# Nanobody against a ribosomal L23/L25 N-terminal domain: design review

The target is a ribosomal protein L23/L25 N-terminal domain-containing protein from Dikarya. The binder is a nanobody, a single antibody domain that reaches its target mainly through three loops, CDR1 to CDR3. Both chains are numbered sequentially from their first residue.

Target sequence: MKKIEENNTLVFIVDIKANKRQIKDAVKKLYDVDAVKVNTLIRPDGRKKAFVRLTPDVDALDIAATKLNIV

Starting nanobody: QVQLVETGGGLVQAGGSLRLSCAASGNTSSITQMGWYRQAPGKQRELVAAISSDGEIYYADSVQGRFTISRDNAKNAVYLQMNSLTPEDTAVYFCNALARVPGISFMEIEYWGQGTQVTVSS

Folding the sequences together gives this model.
């Protein structure tokens, strides 16, 4: 939520076997945006959470609103 | 797009019980997991309980044995029965849902409700 606006970052839940390269490629394929950095963590319930920071020329809030419908 | 609406929060004395409800609407067929997070003042939001579409259940250690999550597939709703409440359970409780991204089997999007306040007095 705050990370979308403050850090230009989209948040996804991904398969635990997914690596950062696969996540960057999927985001590019689906939304035609480039990721600067992908950070991941493992949640207590065993799912992997991915933080996908976008390039400065793309607004993560806009992508979330128009392509993901989560704002 | 998925919308989540929480109900059931309120004020309760320590040792008491509350039942939270969360109803999902919109594209509910894509939902793979629903659950509850909570955020106490000055703390990070933490996962409390979750239930997957195939019935797999998770509880945080701090609520195990006191809280029960359940799901009504016909109503696209999830419930959190909270028993033996203590002041440490005081927080805003948020409903959460994960939904599949079409075309990519390994990615999901999170959706959040507006939150409902639970206050446990000593």
């Amino acid at each position: 939520m705050k990370k979308i606006e403050e850090n230009n970052t989209l948040v996804f839940i991904v398969d635990i076997k997914a690596n950062k390269r696969q996540i960057k490629d999927a985001v590019k394929k689906l939304y035609d945006v480039d990721a600067v950095k992908v950070n991941t963590l493992i949640r207590p319930d065993g799912r992997k959470k991915a933080f996908v920071r976008l390039t400065p020329d793309v607004d993560a809030l806009d992508i979330a609103a128009t392509k993901l419908n989560i704002v | 797009q998925v919308q989540l609406v929480e109900t059931g929060g309120g004020l309760v004395q320590a040792g008491g019980s509350l039942r939270l409800s969360c109803a999902a609407s919109g594209n509910t067929s894509s939902i793979t997991q629903m659950g509850w997070y909570r955020q106490a003042p000055g703390k990070q939001r933490e996962l409390v309980a979750a239930i997957s579409s195939d019935g797999e259940i998770y509880y945080a250690d701090s609520v195990q044995g006191r809280f029960t999550i359940s799901r009504d597939n016909a109503k696209n709703a999830v419930y959190l029965q909270m028993n033996s409440l203590t002041p440490e359970d005081t927080a805003v409780y948020f409903c959460n849902a994960l939904a599949r991204v079409p075309g990519i089997s390994f990615m999901e999007i999170e959706y959040w409700g507006q939150g409902t306040q639970v206050t446990v007095s000593s």

The structures and the rankings both come from computation: each verdict sums up how a structure prediction model sees the interface, and none is a laboratory result.

## How the starting design sits

CDR3 did most of the work. Its Phe106 lay against the target's helical residues Gln22, Ile23 and Ala26 and nearby Ala18, while its backbone hydrogen-bonded with the backbone of the target's Asp15. Ile104 rested on the target's Ala26 and Leu30. Further along, Glu108 paired backbone to backbone with the target's Ile13 and formed a salt bridge with its Arg47. Glu110 formed salt bridges with the target's Arg43 and Lys49. Ile109 and Tyr111 covered the target's C-terminal end, around Ile70.

Outside CDR3, Gln33 in CDR1 hydrogen-bonded to the target's Arg47, and Tyr58 in CDR2 leaned on its Pro44 and Asp45. Framework residues Gln1, Tyr37 and Leu47 added contacts at the edges.

## CDR3 against the helix and the basic strands

The first variant combined three CDR3 mutations: F106K, I109V and E110F. It ranked far worse than the starting design, which remained the current lead. The model could not place this variant with confidence, so its new contacts cannot be read. In the lead, Phe106 sat among largely nonpolar helix residues and Glu110 faced the target's Arg43 and Lys49. Lysine put a charge in the first setting and phenylalanine removed one from the second, which probably hurt, though the three changes cannot be separated.

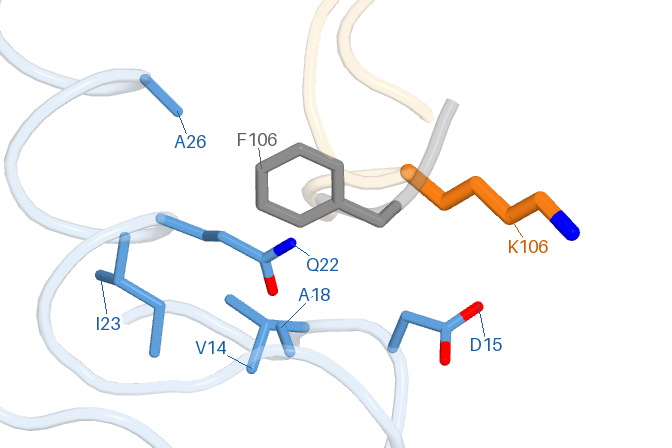
Close-up of F106K with the old side chain in gray, the new one in orange and target residues, including Asp15, Gln22, Ile23 and Ala26, in blue. Each close-up shows one of several predicted models, with close polar atoms joined by dashes; the text follows the consensus of the predictions, so the two can differ.

The next variant joined Y58P in CDR2 to L98F and E110L in CDR3. Predicted binding was far weaker, and the current lead stood. Again no reliable placement emerged. Tyr58 had rested on the target's Pro44 and Asp45, and Leu98 on its Ile13 and Arg47. Leucine at 110 could still offer a greasy surface to Ile13 but no charge to Arg43 or Lys49, a likely part of the problem.

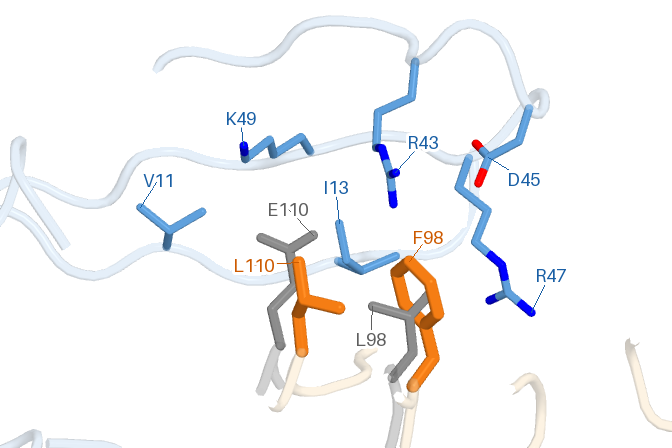
Close-up of L98F and E110L beside the target's Ile13, Arg43, Arg47 and Lys49.

Another CDR3 variant carried P102V, I104V and E110W. It came out far behind the current lead in the prediction, so nothing was carried forward. Pro102 had only grazed the target's Leu30, whereas Ile104 had rested on both Ala26 and Leu30. With the variant's position uncertain, the contacts do not show which change mattered. Tryptophan, bulky and uncharged, could not replace glutamate's salt bridges, which may have contributed.

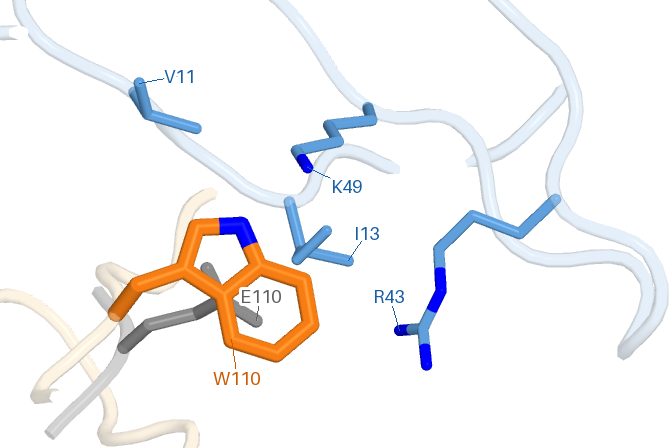
Close-up of E110W near the target's Val11, Ile13, Arg43 and Lys49.

## The hydrophobic side chains of CDR3

One variant combined S53N in CDR2 with L98I and F106I in CDR3. It ranked worse, and the current lead was kept. Residue 53 had no steady target contact before or after, and Ile98 still rested on the target's Ile13 and Arg47. Ile106 kept the backbone hydrogen bond with Asp15 but lost contact with Ile23. New contacts appeared elsewhere, including a hydrogen bond from the binder's Thr32 to the target's Arg47, yet they did not rescue the ranking. Isoleucine is smaller than phenylalanine and may have filled the helix-facing site less well.

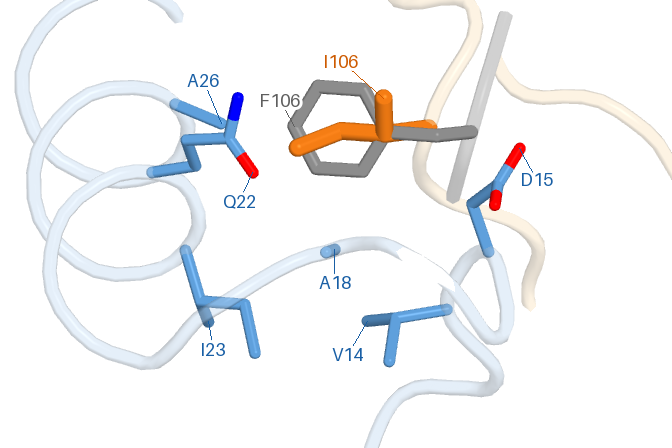
Close-up of F106I against the target's Asp15, Ala18, Gln22, Ile23 and Ala26.

Q33W in CDR1 was then tried together with P102Y and M107F in CDR3. The variant ranked far worse, leaving the current lead in place. Gln33 had supplied a hydrogen bond to the target's Arg47, and Met107 had lain against its Phe12 and Val14. All three replacements were large aromatic residues, so crowding is a reasonable suspicion. The model gave no dependable position for the variant, and the suspicion cannot be checked.

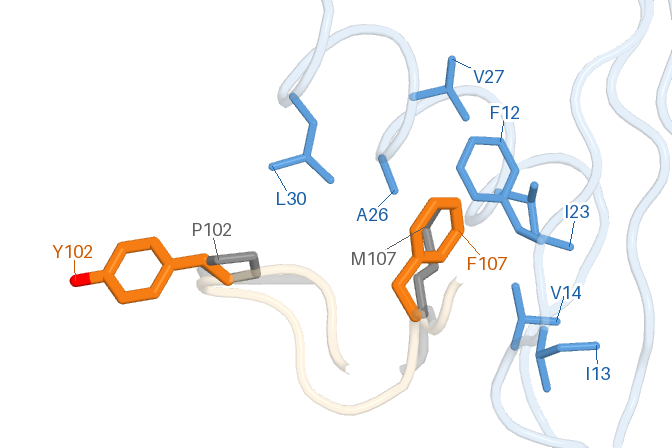
Close-up of M107F and P102Y around the target's Phe12, Val14, Ala26 and Leu30.

## The target's C-terminal end

Y111L was tested alone, at the end of CDR3. It ranked about level with the current lead, which was not replaced. Tyrosine and leucine both rested on the target's Ile70. A nonpolar side chain seems to have served this nonpolar neighbour about as well as an aromatic one.

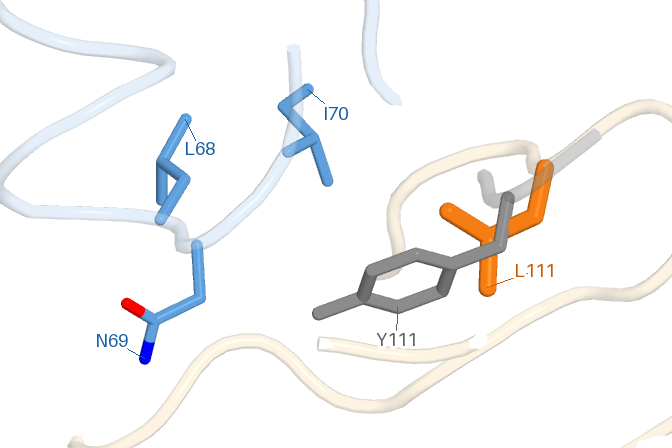
Close-up of Y111L beside the target's Leu68, Asn69 and Ile70.

The following variant altered three neighbours in CDR3: E108M, I109V and E110W. Its predicted binding was far weaker, and the current lead was unchanged. Glu108 had formed a salt bridge with the target's Arg47, and Glu110 with Arg43 and Lys49. Removing two negative charges opposite a basic surface probably cost a good deal. The variant had no trustworthy placement, so the contribution of each mutation stayed open.

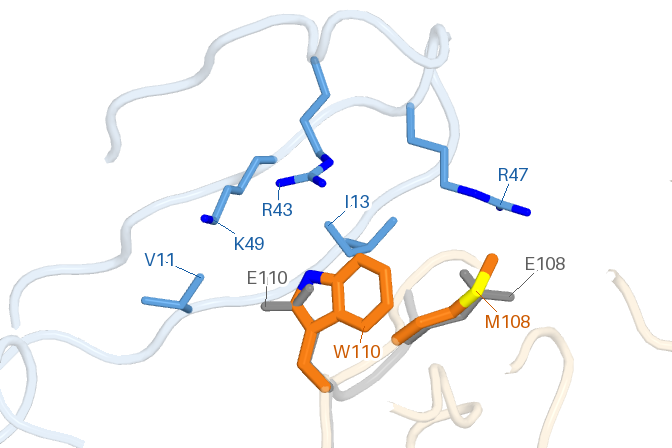
Close-up of E108M and E110W facing the target's Ile13, Arg43, Arg47 and Lys49.

S53D in CDR2 and I109V in CDR3 came next. This pair ranked better and became the current lead. Val109 still rested on the target's Phe12, Leu68 and Ile70, so the smaller side chain kept the same neighbours. Asp53, like the serine before it, had no steady target contact, and Gln33 lost its hydrogen bond to Arg47. The contacts therefore do not explain the gain, nor say which mutation produced it.

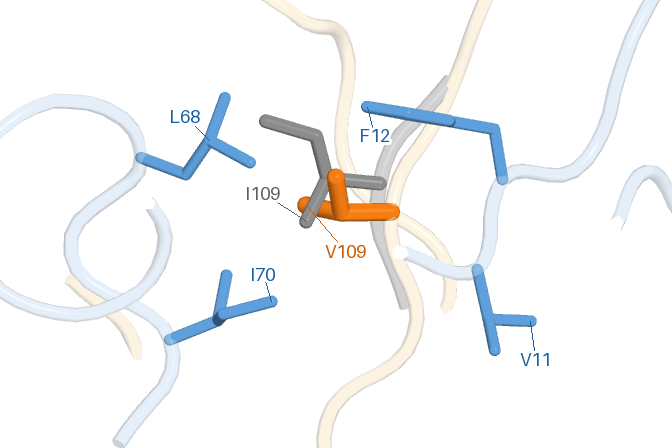
Close-up of I109V near the target's Val11, Phe12, Leu68 and Ile70.

## CDR3 from 101 to 108

On this new lead, V101A was combined with F106Y. The variant came out behind in the prediction and was dropped. Val101 had rested on the target's Phe12, while Ala101 only brushed Tyr31. Tyr106 lost both the backbone hydrogen bond with Asp15 and the contacts with Ala18, Gln22 and Ile23, keeping just slight contact around Ile13 to Asp15. Tyrosine's added polar hydroxyl may have suited the helix-facing site poorly, although V101A could have contributed.

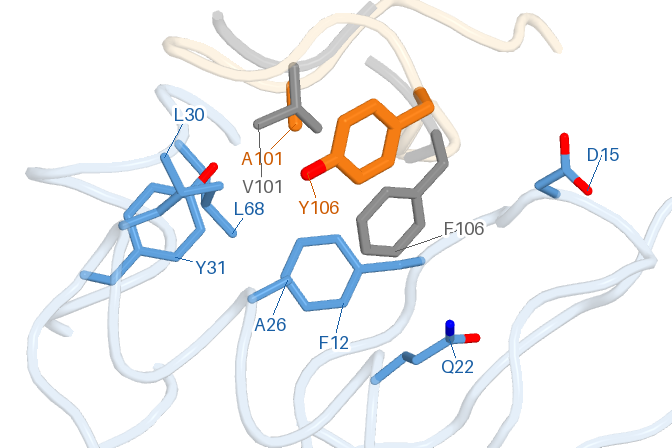
Close-up of F106Y and V101A with the target's Phe12, Asp15, Gln22, Ala26 and Tyr31.

E108K was tested by itself. It ranked better and became the current lead, despite replacing an acid with a base near the target's Arg47. The salt bridge disappeared, but the backbone pairing with Ile13 remained. Elsewhere, Gln33 regained its hydrogen bond to Arg47 and Gln1 shifted towards the target's Val71, while Leu47 and Tyr58 lost contact with Asp45. Charge alone would have argued against this result, and the mixed contact changes do not clearly account for it.

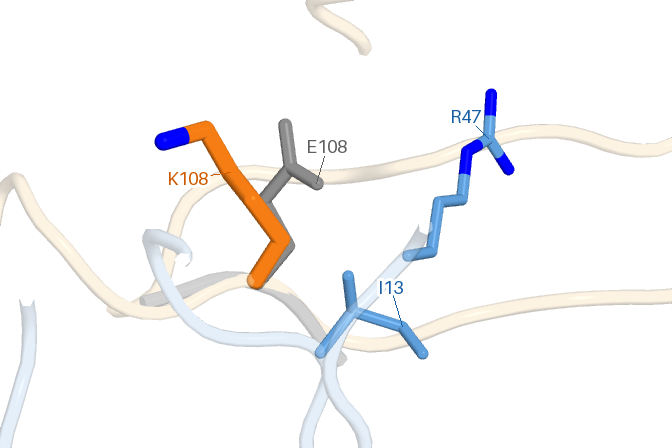
Close-up of E108K beside the target's Ile13 and Arg47.

## The acid at 110 and its neighbours

E110Q and Y111L were then made together. The variant ranked far worse, so the current lead stayed. In that lead, Glu110 formed salt bridges with the target's Arg43 and Arg47. Gln110 still rested on Ile13 but, being neutral, lost both. Leu111 had no steady contact, and Tyr37 lost its interaction with the target's Asp45. Since Y111L alone had earlier ranked level, the missing charge at 110 is the likelier culprit, but that test was made in a different background.

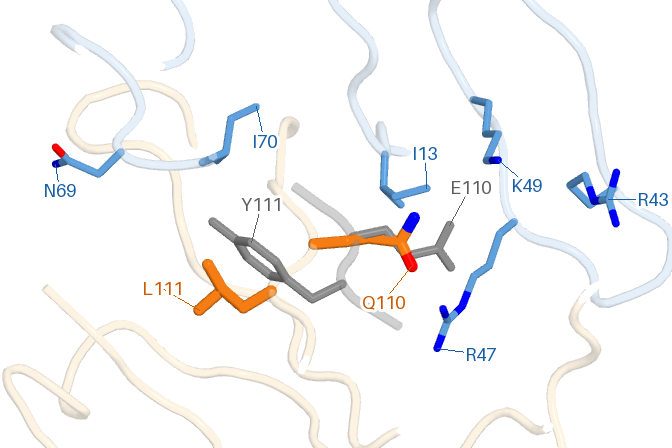
Close-up of E110Q and Y111L with the target's Ile13, Arg43, Arg47, Lys49 and Ile70.

A further CDR3 variant contained L98F, I104M and E110D. Its predicted binding was far weaker, and the lead did not change. Aspartate keeps the negative charge but is shorter than glutamate, so it may not have reached the same basic partners. That remains tentative, because two other mutations were present and the model found no settled placement.

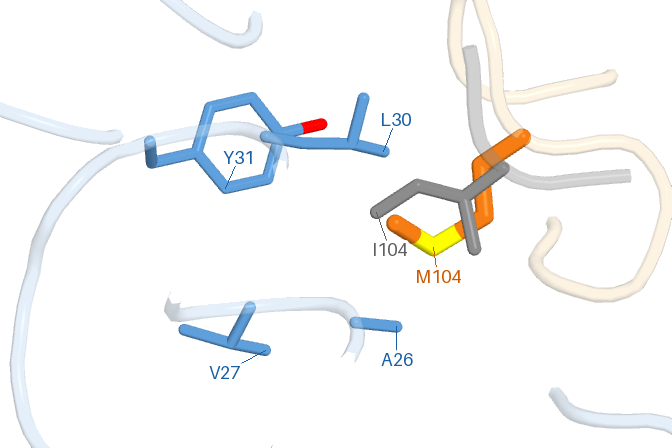
Close-up of I104M, one of this variant's mutations, near the target's Ala26, Leu30 and Tyr31.

I104M was also tried alone. It ranked worse, and the current lead was retained. Ile104 had touched the target's Ala26, Leu30 and Tyr31; Met104 kept the first two and lost Tyr31. That was the only recorded contact change, and it is too little to settle the cause.

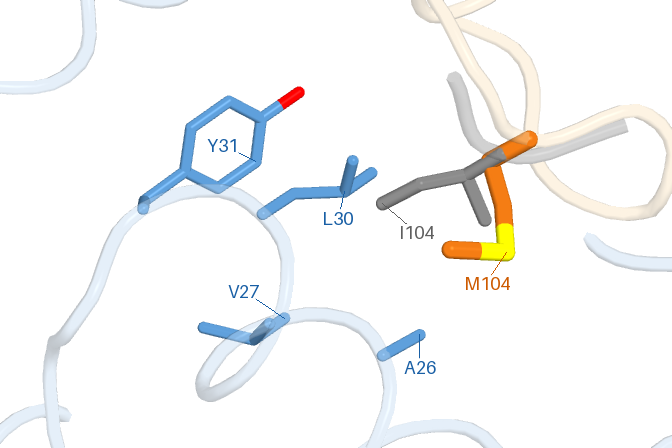
Close-up of I104M alone, with the target's Ala26, Val27, Leu30 and Tyr31.

V101L and F106L formed the next pair. It ranked worse than the current lead and was not carried forward. Leu101 still rested on the target's Phe12 but lost Tyr31. Leu106 kept the backbone hydrogen bond with Asp15 but lost its helix contacts. The backbone of the binder's Pro102 also gave up a hydrogen bond to Tyr31. Leucine's smaller, non-aromatic side chain may have been a poor substitute for phenylalanine, though the pair leaves the blame shared.

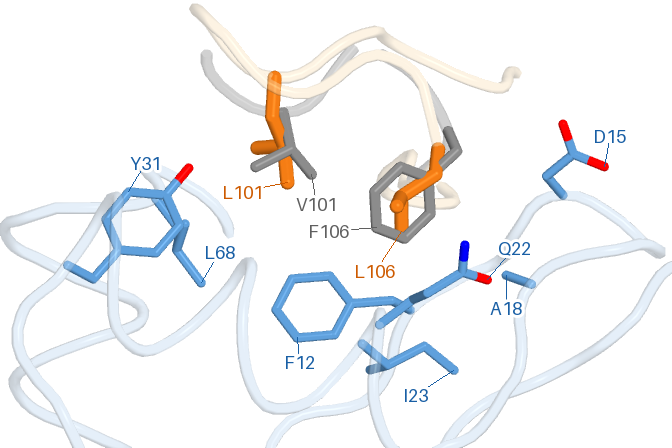
Close-up of F106L and V101L around the target's Phe12, Asp15, Gln22, Ile23 and Tyr31.

## CDR3 charge and the CDR2 edge

One variant combined R100K, I104S and K108E, the last restoring the starting glutamate. It ranked better and became the current lead. Residue 100 had no steady target contact in either form. Ser104 merely skimmed the target's Leu30, giving up most of isoleucine's contact. Glu108 kept the backbone pairing with Ile13 and regained the salt bridge with Arg47, while Gln33 now hydrogen-bonded to Arg43 and Asp45. Opposite charges at 108 and Arg47 may have helped, but the three mutations were never separated.

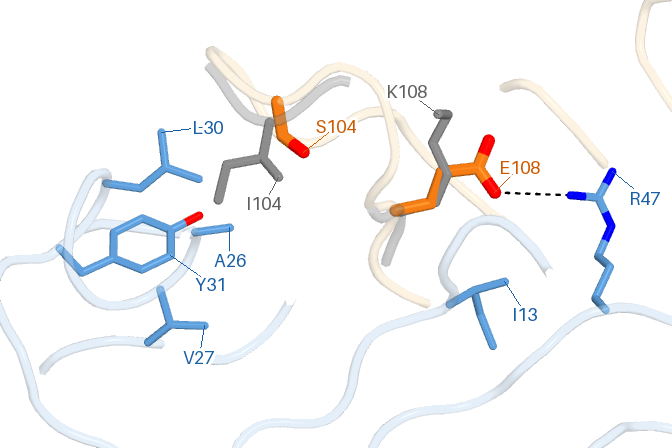
Close-up of K108E and I104S with the target's Ile13, Ala26, Leu30, Tyr31 and Arg47.

S52V in CDR2 was paired with G103A in CDR3. The variant ranked far worse and was set aside. Ser52 had hydrogen-bonded to the target's Arg47; nonpolar Val52 had no steady contact. Ala103, like Gly103, only skimmed Leu30. Gln33 and Leu98 also lost their contact with the side of Arg47. Losing a polar partner for that arginine probably mattered, although G103A was not tested apart.

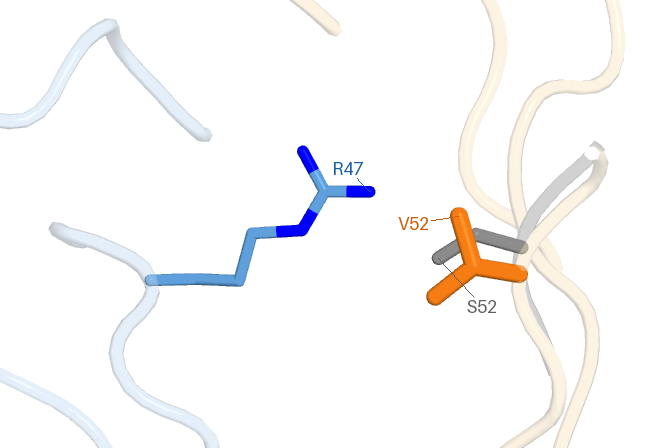
Close-up of S52V beside the target's Arg47.

## The resulting design

The overall best was the variant that brought in R100K, I104S and K108E. Relative to the start it carries S53D, R100K, I104S and I109V, with Glu108 back in place. It ranks far better than the starting design in the prediction, and its modelled interface is held with moderate confidence.

Final nanobody: QVQLVETGGGLVQAGGSLRLSCAASGNTSSITQMGWYRQAPGKQRELVAAISDDGEIYYADSVQGRFTISRDNAKNAVYLQMNSLTPEDTAVYFCNALAKVPGSSFMEVEYWGQGTQVTVSS

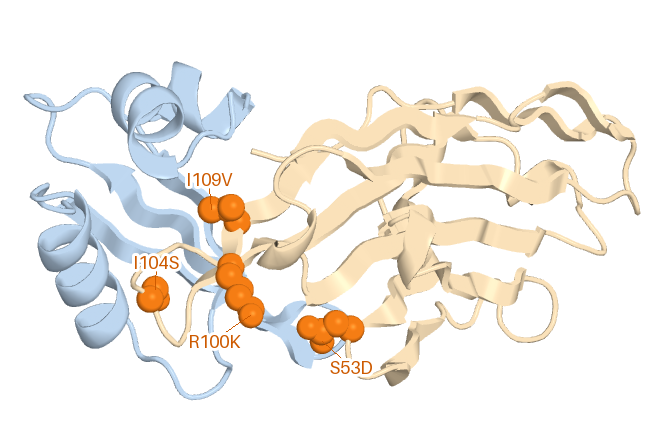
The whole final complex, with the target in pale blue, the binder in pale orange and the side chains that differ from the start as orange spheres.

## What this target wants from a binder

The predictions favor a CDR3 that covers the target's helix with a nonpolar side chain and meets its basic strands with acid. At 106, phenylalanine is the safest choice: lysine, isoleucine, tyrosine and leucine all appeared in variants that ranked lower, though always with other mutations. At 110, glutamate should stay. Every replacement, whether neutral or the shorter aspartate, came in a variant that ranked far worse, again never alone.

Position 108 is more forgiving. Lysine and glutamate both featured in improvements, and both kept the backbone pairing with the target's Ile13, which looks worth preserving. Valine at 109 suits the nonpolar patch formed by Phe12, Leu68 and Ile70, and leucine was tolerated at 111 when tested alone. Position 104 does not follow contact area: methionine ranked worse by itself, while serine belonged to the best design.

Polar side chains at 33 and 52 give the target's Arg43 and Arg47 hydrogen-bonding partners. Leucine at 98 and tyrosine at 58 are best left alone until their replacements are tested singly. The main things to avoid are losing the acid at 110, replacing Phe106, and adding several bulky aromatic residues at once.